The starting design was a 92-residue minibinder against a DUF5071 domain-containing protein from Bacillaceae, and it sat on a mostly helical face of that target.

Target sequence: MEHLNNFLPKDKFDIEAVEKIKGLSRAEIISLLPKLLEWIQDINWVIAPKIAELLLEYPNEIIPHIRKVFENEDDIWKFWCLDVLVKHLPSVSR

Starting design: QNEWEELLRIDFKDIAFKAMEKLIEKHIGDSDSKKQEEIIEMFERIVESEDKDPEEFYKLAEELLKRLKKYGFSPTFVFKVKEFLDFFIAFQ

Predicted starting complex, target first:
């Protein structure tokens, strides 16, 4: 786990980190999901759309982490999770 | 299955309304409280019209976006407000 944390983006512009994470195994990526979700806090961050795209490849695995975000007091983070993740999940239709 | 059911119990409209209030407060700040109150009131009217009067909803939403641009808010803030308004349309 701590070794995998070195793959996390260094800042809101670190698109290269996102591409390196895509090279990890499924199990390794799943272990990083809760930390990756933190990058959805502002949709104007350069890496946020790329992170959202990656997270949506693991729709069932991200649900418990999204629910944990909804327990948080950060209403803006909650909303971006709704807007870029939840509304695109297979069980939720427009 | 239970994870999805728990997720669907969440009041998404309430989250969106609270998030919009926080976004407005963040970008306007305490120093212009009358402008902040006006914009929040406009948003409240939009949310109240959402299920009752779709034509009024779109009219008020368009007016809000025009007002934000007239007040000189950044394109990124106006974009975020538009995403909030579009969210209500998607979850009606």
């Amino acid at each position: 786990m701590e070794h995998l944390n070195n793959f996390l983006p260094k800042d809101k512009f670190d698109i290269e980190a996102v591409e390196k994470i895509k090279g990890l195994s499924r199990a390794e990526i799943i272990s990083l999901l809760p930390k990756l979700l933190e990058w959805i806090q502002d949709i104007n961050w350069v890496i946020a759309p790329k992170i959202a795209e990656l997270l949506l490849e693991y729709p069932n695995e991200i649900i418990p982490h999204i629910r944990k975000v909804f327990e948080n007091e950060d209403d803006i983070w909650k909303f971006w999770c709704l807007d870029v993740l939840v509304k695109h999940l297979p069980s939720v239709s427009r | 299955q239970n994870e999805w059911e728990e997720l669907l119990r969440i009041d998404f409209k309430d989250i969106a309304f609270k998030a919009m209030e926080k976004l407005i407060e963040k970008h306007i700040g305490d120093s212009d409280s009358k402008k902040q109150e006006e914009i929040i009131e406009m948003f409240e009217r939009i949310v109240e019209s959402e299920d009752k009067d779709p034509e009024e909803f779109y009219k008020l939403a368009e007016e809000l976006l025009k007002r934000l641009k007239k007040y000189g808010f950044s394109p990124t803030f106006v974009f975020k407000v538009k995403e909030f308004l579009d969210f209500f349309i998607a979850f009606q």

Binder helix 1 lay against the target's I63, R67 and V86, while helix 2 covered F70, F79 and L82 and reached D75 and I76. Helix 5 ran from the target's loop at D42 and N44, past W80 and F79, to K87. All structures and binding effects here are computed estimates that only experiments could confirm.

The first variant changed E to N at position 6 and I to K at position 15. E6 had formed a salt bridge with the target's R67, and I15 had rested against F70, K78 and L82. Due to these edits, the predicted interaction was severely undermined. No reliable binding pose emerged. Losing a charge pair and putting lysine in a largely hydrophobic site could each have contributed.

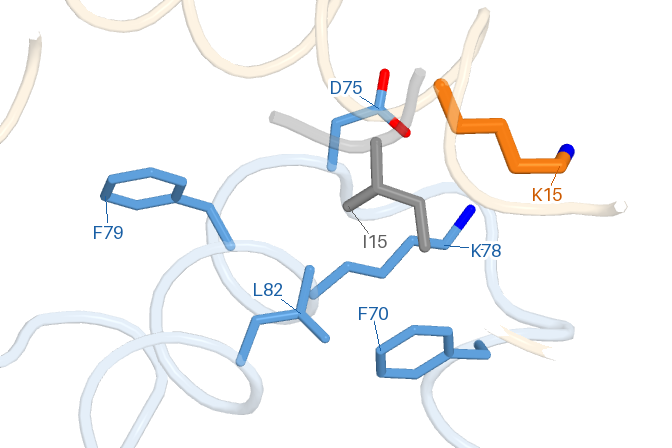
I to K at binder position 15 near the target's F70, K78, F79 and L82, with the old side chain gray, the new one orange and target residues blue. These views use one predicted model apiece and draw its polar contacts as dashes; the text goes by what most predictions agree on, which may be fewer bonds.

The next variant changed L to I at position 23 and F to Y at position 91, which had touched the target's I76 and K87, respectively. It behaved as a badly compromised binder in the prediction. It could not be placed with confidence, and the contacts do not explain why such conservative edits cost so much.

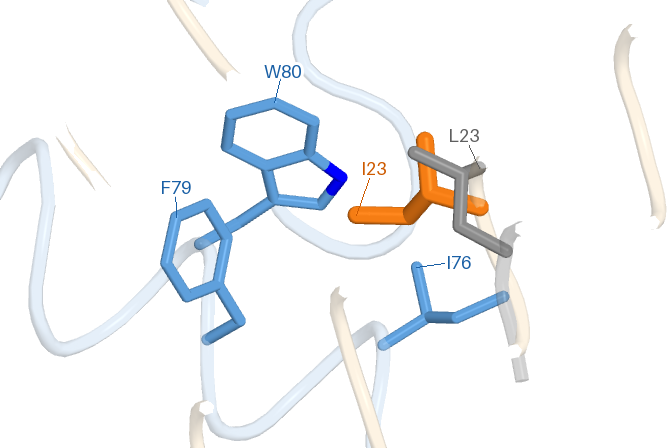
L to I at position 23, near the target's I76, F79 and W80.

L to F at position 23 was then paired with F to Y at position 84. L23 had met the target's I76, and F84 had lain against F79 and W80. Predicted affinity went down. F23 only grazed I76, and Y84 kept F79 but lost W80, so poorer nonpolar packing at either site may have been responsible.

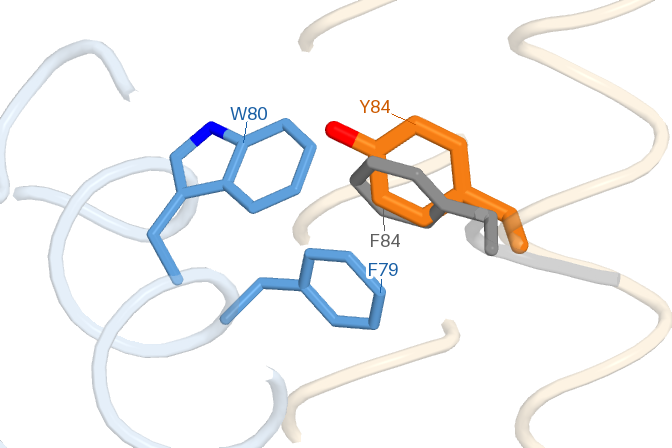
F to Y at position 84, beside the target's F79 and W80.

Another variant changed K to Y at position 22 and A to D at position 90. K22 had paired with the target's D75 and touched I76, while A90 had only brushed R94. With these edits, the modelled interaction was greatly weakened. No dependable pose was found. Tyrosine cannot form lysine's salt bridge, although the aspartate may also have mattered.

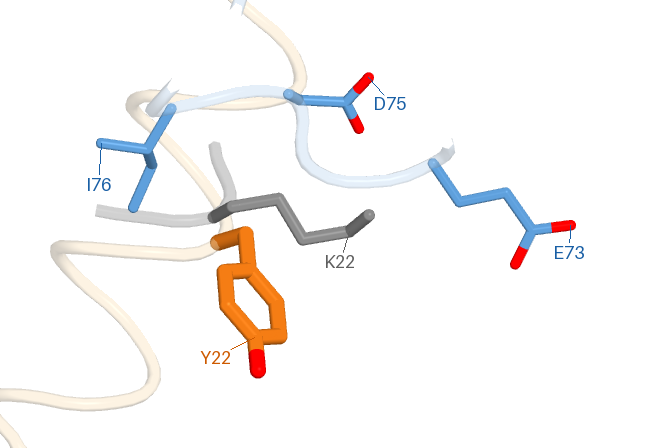
K to Y at position 22 near the target's E73, D75 and I76, with the variant laid onto the earlier design's pose.

A single edit followed, L to E at position 7 in helix 1, where leucine had contacted the target's I63, R67, F70 and V86. This variant was predicted to be an improved binder and became the current lead. E7 made a salt bridge and a backbone hydrogen bond with R67 and touched V92. The binder's E3 left R67 for V92, and its W4 gained V86. The benefit may have come from helix 1 settling differently, more than from any one bond.

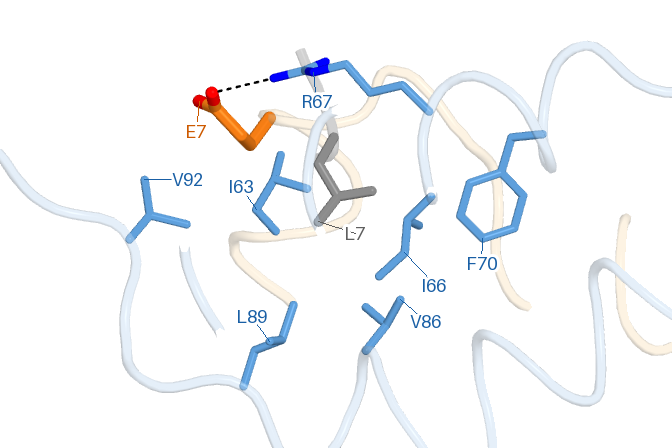
L to E at position 7, among the target's I63, R67, F70, V86 and V92.

In helix 5, T to S at position 76 came with K to Q at position 80. Both old residues had touched the target's N44, and K80 had also met W80 and formed a salt bridge with D42. Predicted affinity went up, and the current lead took on both edits. S76 made a backbone hydrogen bond with N44, Q80 hydrogen-bonded to D42, and the binder's F79 reached the target's I43. The two neutral, polar residues may together have fitted this loop more closely.

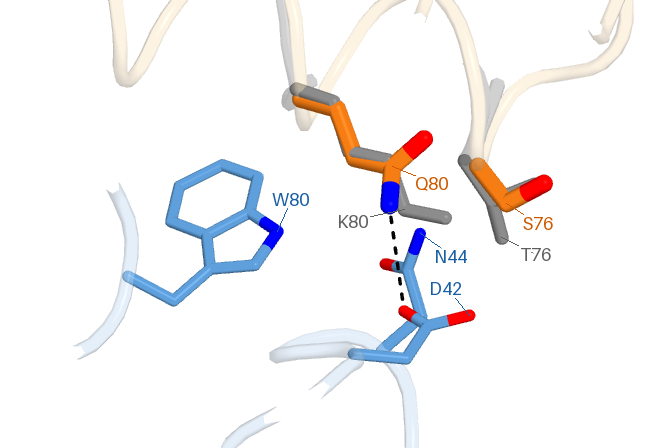
K to Q at position 80 and T to S at position 76, with the target's D42, N44 and W80.

In helix 2, F to M at position 12 came with A to G at position 19. F12 had covered the target's L82 and V86, and A19 had met D75 and F79. Due to this pair, the computed interaction was undermined. M12 kept only L82, and G19 made only faint contact. Reduced hydrophobic coverage or glycine's tendency to loosen a helix could account for the loss.

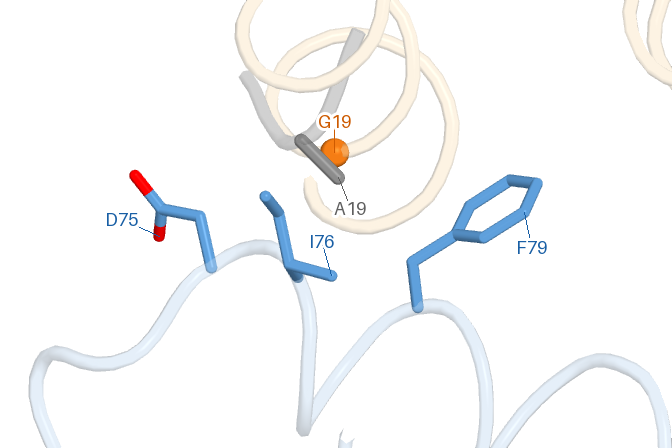
A to G at position 19, near the target's D75, I76 and F79.

The following variant changed E to D at position 3 and F to E at position 87. E3 had touched the target's S91 and hydrogen-bonded to the V92 backbone, while F87 had lain against F79, L82 and D83. It was modelled as a compromised binder. D3 kept the hydrogen bond. E87 gained a salt bridge with the target's K87, but gave up F79 and L82 and sat near the like-charged D83, probably a poor exchange.

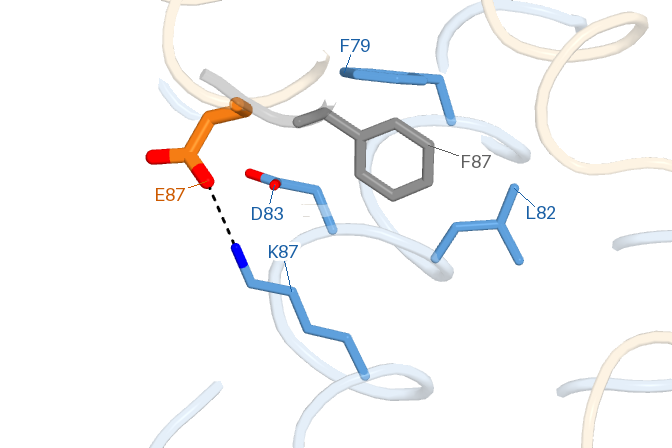
F to E at position 87, with the target's F79, L82, D83 and K87.

Next came L to F at position 8, where the current lead's leucine touched the target's R67, F70 and V86. Predicted affinity stayed about level, and the edit was not kept. F8 additionally reached I63 and I66, but the binder's F12 lost V86 and other contacts slipped, so gains and losses may have cancelled.

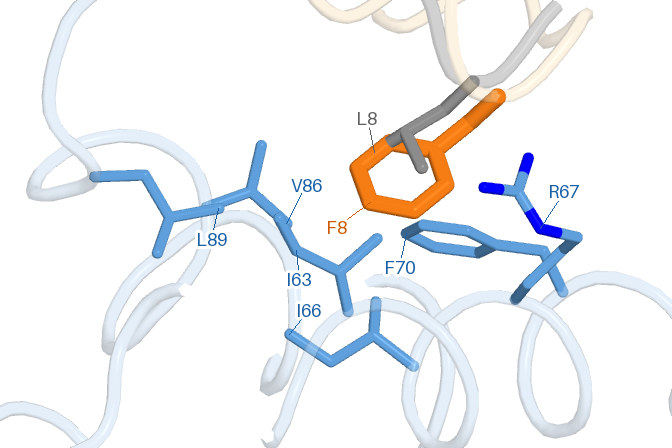
L to F at position 8, among the target's I63, I66, R67, F70 and V86.

F to H at position 12 was combined with I to F at position 15. Between them, the old residues had covered the target's F70, K78, F79, L82 and V86. Due to these edits, the predicted interaction was drastically weakened. No trustworthy pose remained. Histidine may have been too polar for this patch, or phenylalanine too bulky.

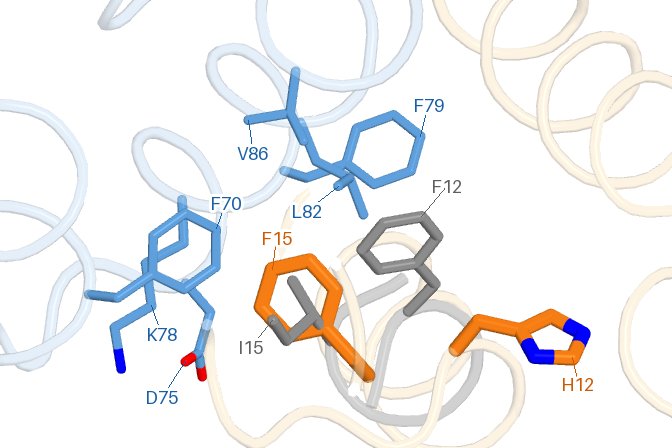
I to F at position 15 and F to H at position 12, with the target's F70, F79, L82 and V86.

L to F at position 8 returned with I to V at position 10, a loop residue that, like L8, had touched the target's F70. The variant was predicted to bind about as well as the current lead, which was retained. F8 again reached I63 and I66, and V10 still met F70, suggesting that a smaller side chain sufficed there.

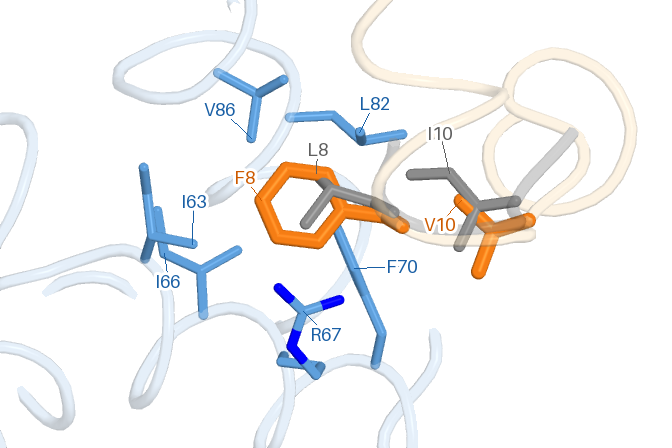
L to F at position 8 and I to V at position 10, near the target's I63, I66, F70 and V86.

I to L at position 10 was then joined by S to Q at position 76. I10 had touched the target's F70, and S76 had made the backbone hydrogen bond with N44. Computed affinity was essentially flat, and neither edit was kept. Both contacts survived, plausibly because leucine is similarly hydrophobic and a backbone bond need not depend on the side chain.

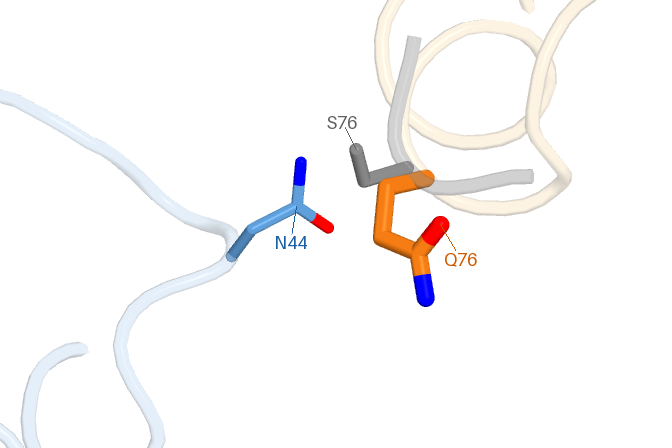
S to Q at position 76, beside the target's N44.

Another variant changed E to Q at position 3 and F to Y at position 84. E3 had engaged the target's S91 and V92, and F84 its F79 and W80. With this pair, the modelled interaction was undermined. Q3 moved its hydrogen bond from V92 to S91. Y84 kept both partners, but helix 5 lost contacts with the target's I43 and N44. Both variants carrying Y84 had fared worse, casting suspicion on its hydroxyl without isolating it.

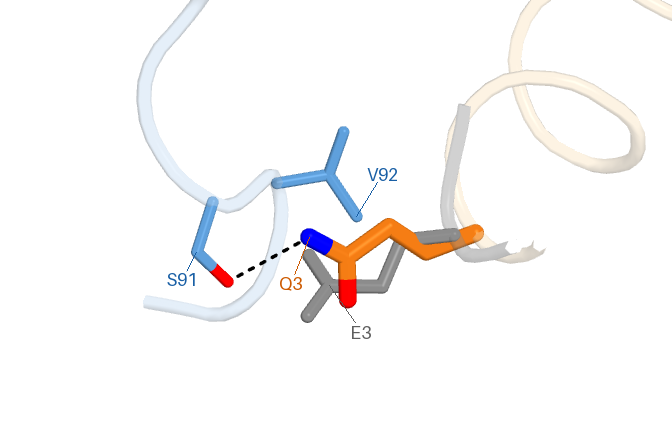
E to Q at position 3, with the target's S91 and V92.

L to K at position 23 came with K to F at position 26. L23 had rested on the target's I76, which K26 only skimmed. The variant behaved as a severely compromised binder in the prediction. K23 still touched I76, F26 found no stable partner, and Q80 lost its hydrogen bond to the target's D42. A charge against I76 may have been costly, though these edits were not separated.

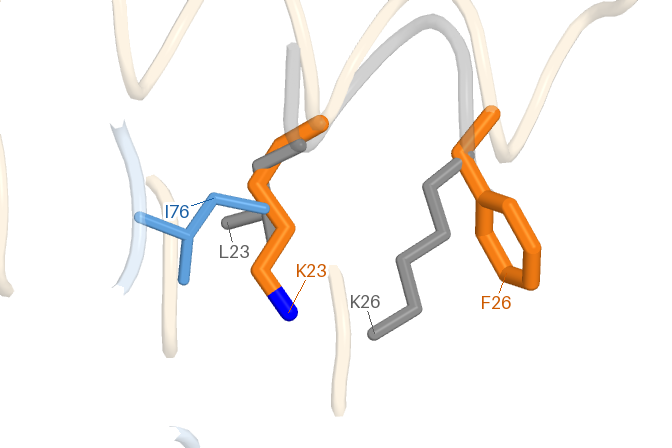
L to K at position 23 and K to F at position 26, near the target's I76.

E to D at position 37 altered a helix 3 residue with no lasting target contact. Predicted affinity held about steady, and the current lead stayed. D37 also lay away from the target and kept the charge, which probably explains the indifference.

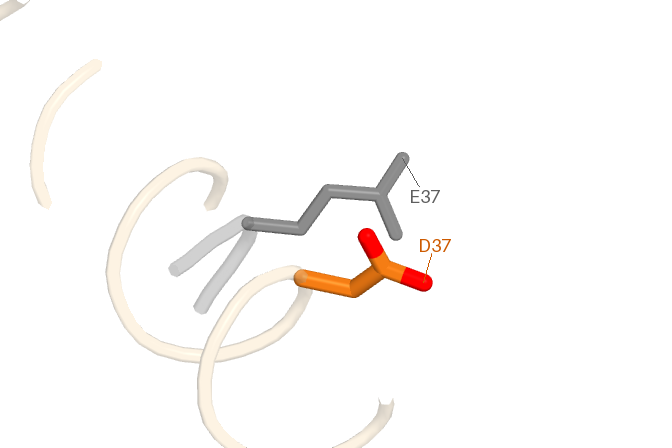
E to D at position 37, with no target residue close enough to be drawn.

E to Y at position 3 replaced the glutamate that engaged the target's S91 and V92. The edit left the computed interaction largely undisturbed and was not adopted. Y3 touched S91 without the hydrogen bond to V92, suggesting that this bond contributed little.

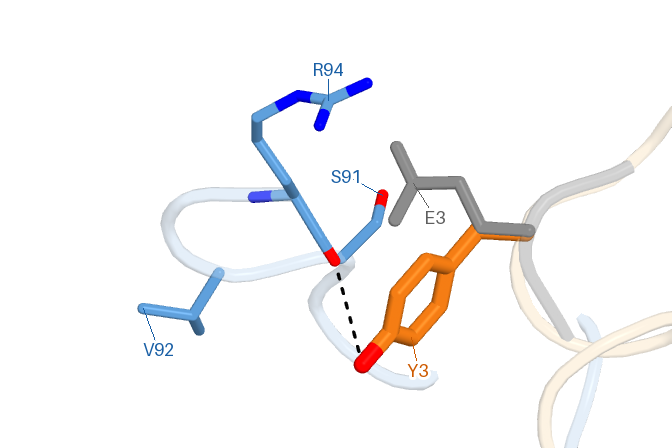
E to Y at position 3, near the target's S91, V92 and R94.

E to V at position 7 replaced the salt-bridge partner of the target's R67. The variant was predicted to be roughly equivalent to the current lead, so E7 stayed. V7 kept the backbone hydrogen bond with R67 and the contact with V92. The earlier gain therefore probably owed more to replacing leucine than to adding a charge.

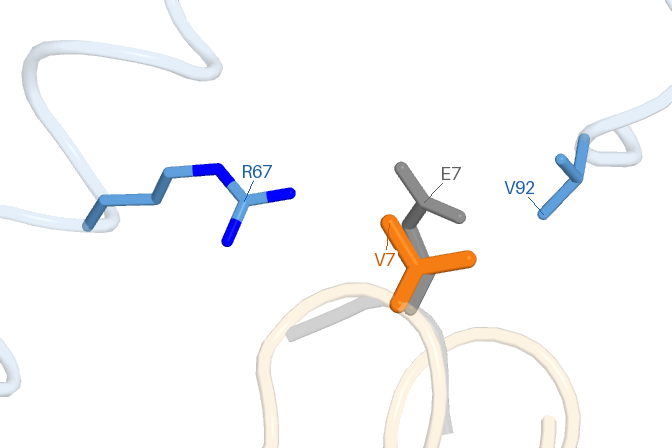
E to V at position 7, with the target's R67 and V92.

F to L at position 87 replaced the ring lying against the target's F79, L82 and D83. Predicted affinity fell. L87 lost L82 and only brushed F79, D83 and K87. Like glutamate before it, leucine apparently could not cover this surface as the aromatic ring did.

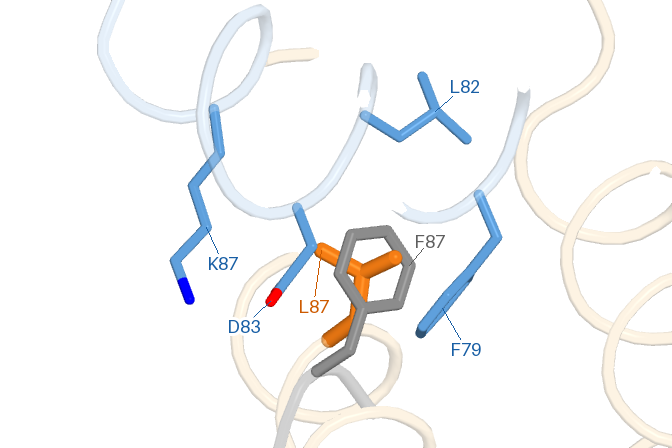
F to L at position 87, with the target's F79, L82, D83 and K87.

S to H at position 76 was paired with F to W at position 84. S76 had made the backbone hydrogen bond with the target's N44, and F84 had touched F79 and W80. Due to these edits, the predicted interaction was reinforced, and both entered the current lead. H76 rested against N44, W84 touched F79 but not W80, and the binder's Q80 gained a hydrogen bond to N44. Helix 5 may have seated better against the loop, but neither edit can be credited alone.

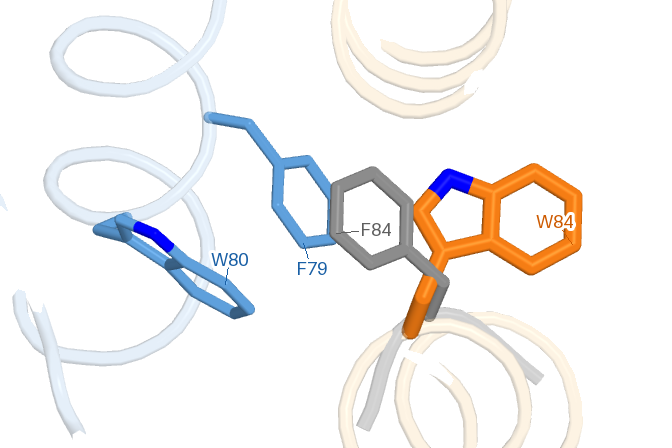
F to W at position 84, beside the target's F79 and W80.

That variant was the best overall and was predicted to bind far better than the start, with a confidently modelled interface. It carried L to E at position 7, T to H at position 76 (by way of S), K to Q at position 80 and F to W at position 84.

Final design: QNEWEEELRIDFKDIAFKAMEKLIEKHIGDSDSKKQEEIIEMFERIVESEDKDPEEFYKLAEELLKRLKKYGFSPHFVFQVKEWLDFFIAFQ

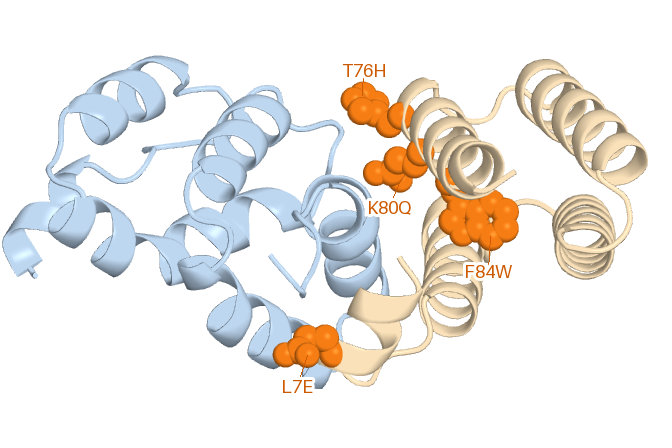
The whole final complex, with the target pale blue, the binder pale orange and side chains that differ from the start as orange spheres.

The predictions favor a binder that covers the target's F70, F79, L82 and V86 with hydrophobic side chains: leucine or phenylalanine at position 8, F12, I15, and the aromatic W84 and F87. Binder W4 adds packing around the target's I63 and L89, and A19, K22 and L23 are best preserved along the stretch from D75 to F79. At the target's D42 and N44, the favored combination is a neutral hydrogen-bonding Q80 with H76. Near R67, position 7 does better with glutamate or valine than with leucine, while positions 3 and 10 allow some variety.

The predictions argue against shrinking or charging position 87. With less certainty, because the edits came in pairs, they also discourage polar residues at positions 12 and 15, glycine at 19, tyrosine at 84 and replacing L23. An added salt bridge or a wider reach did not by itself ensure better predicted binding.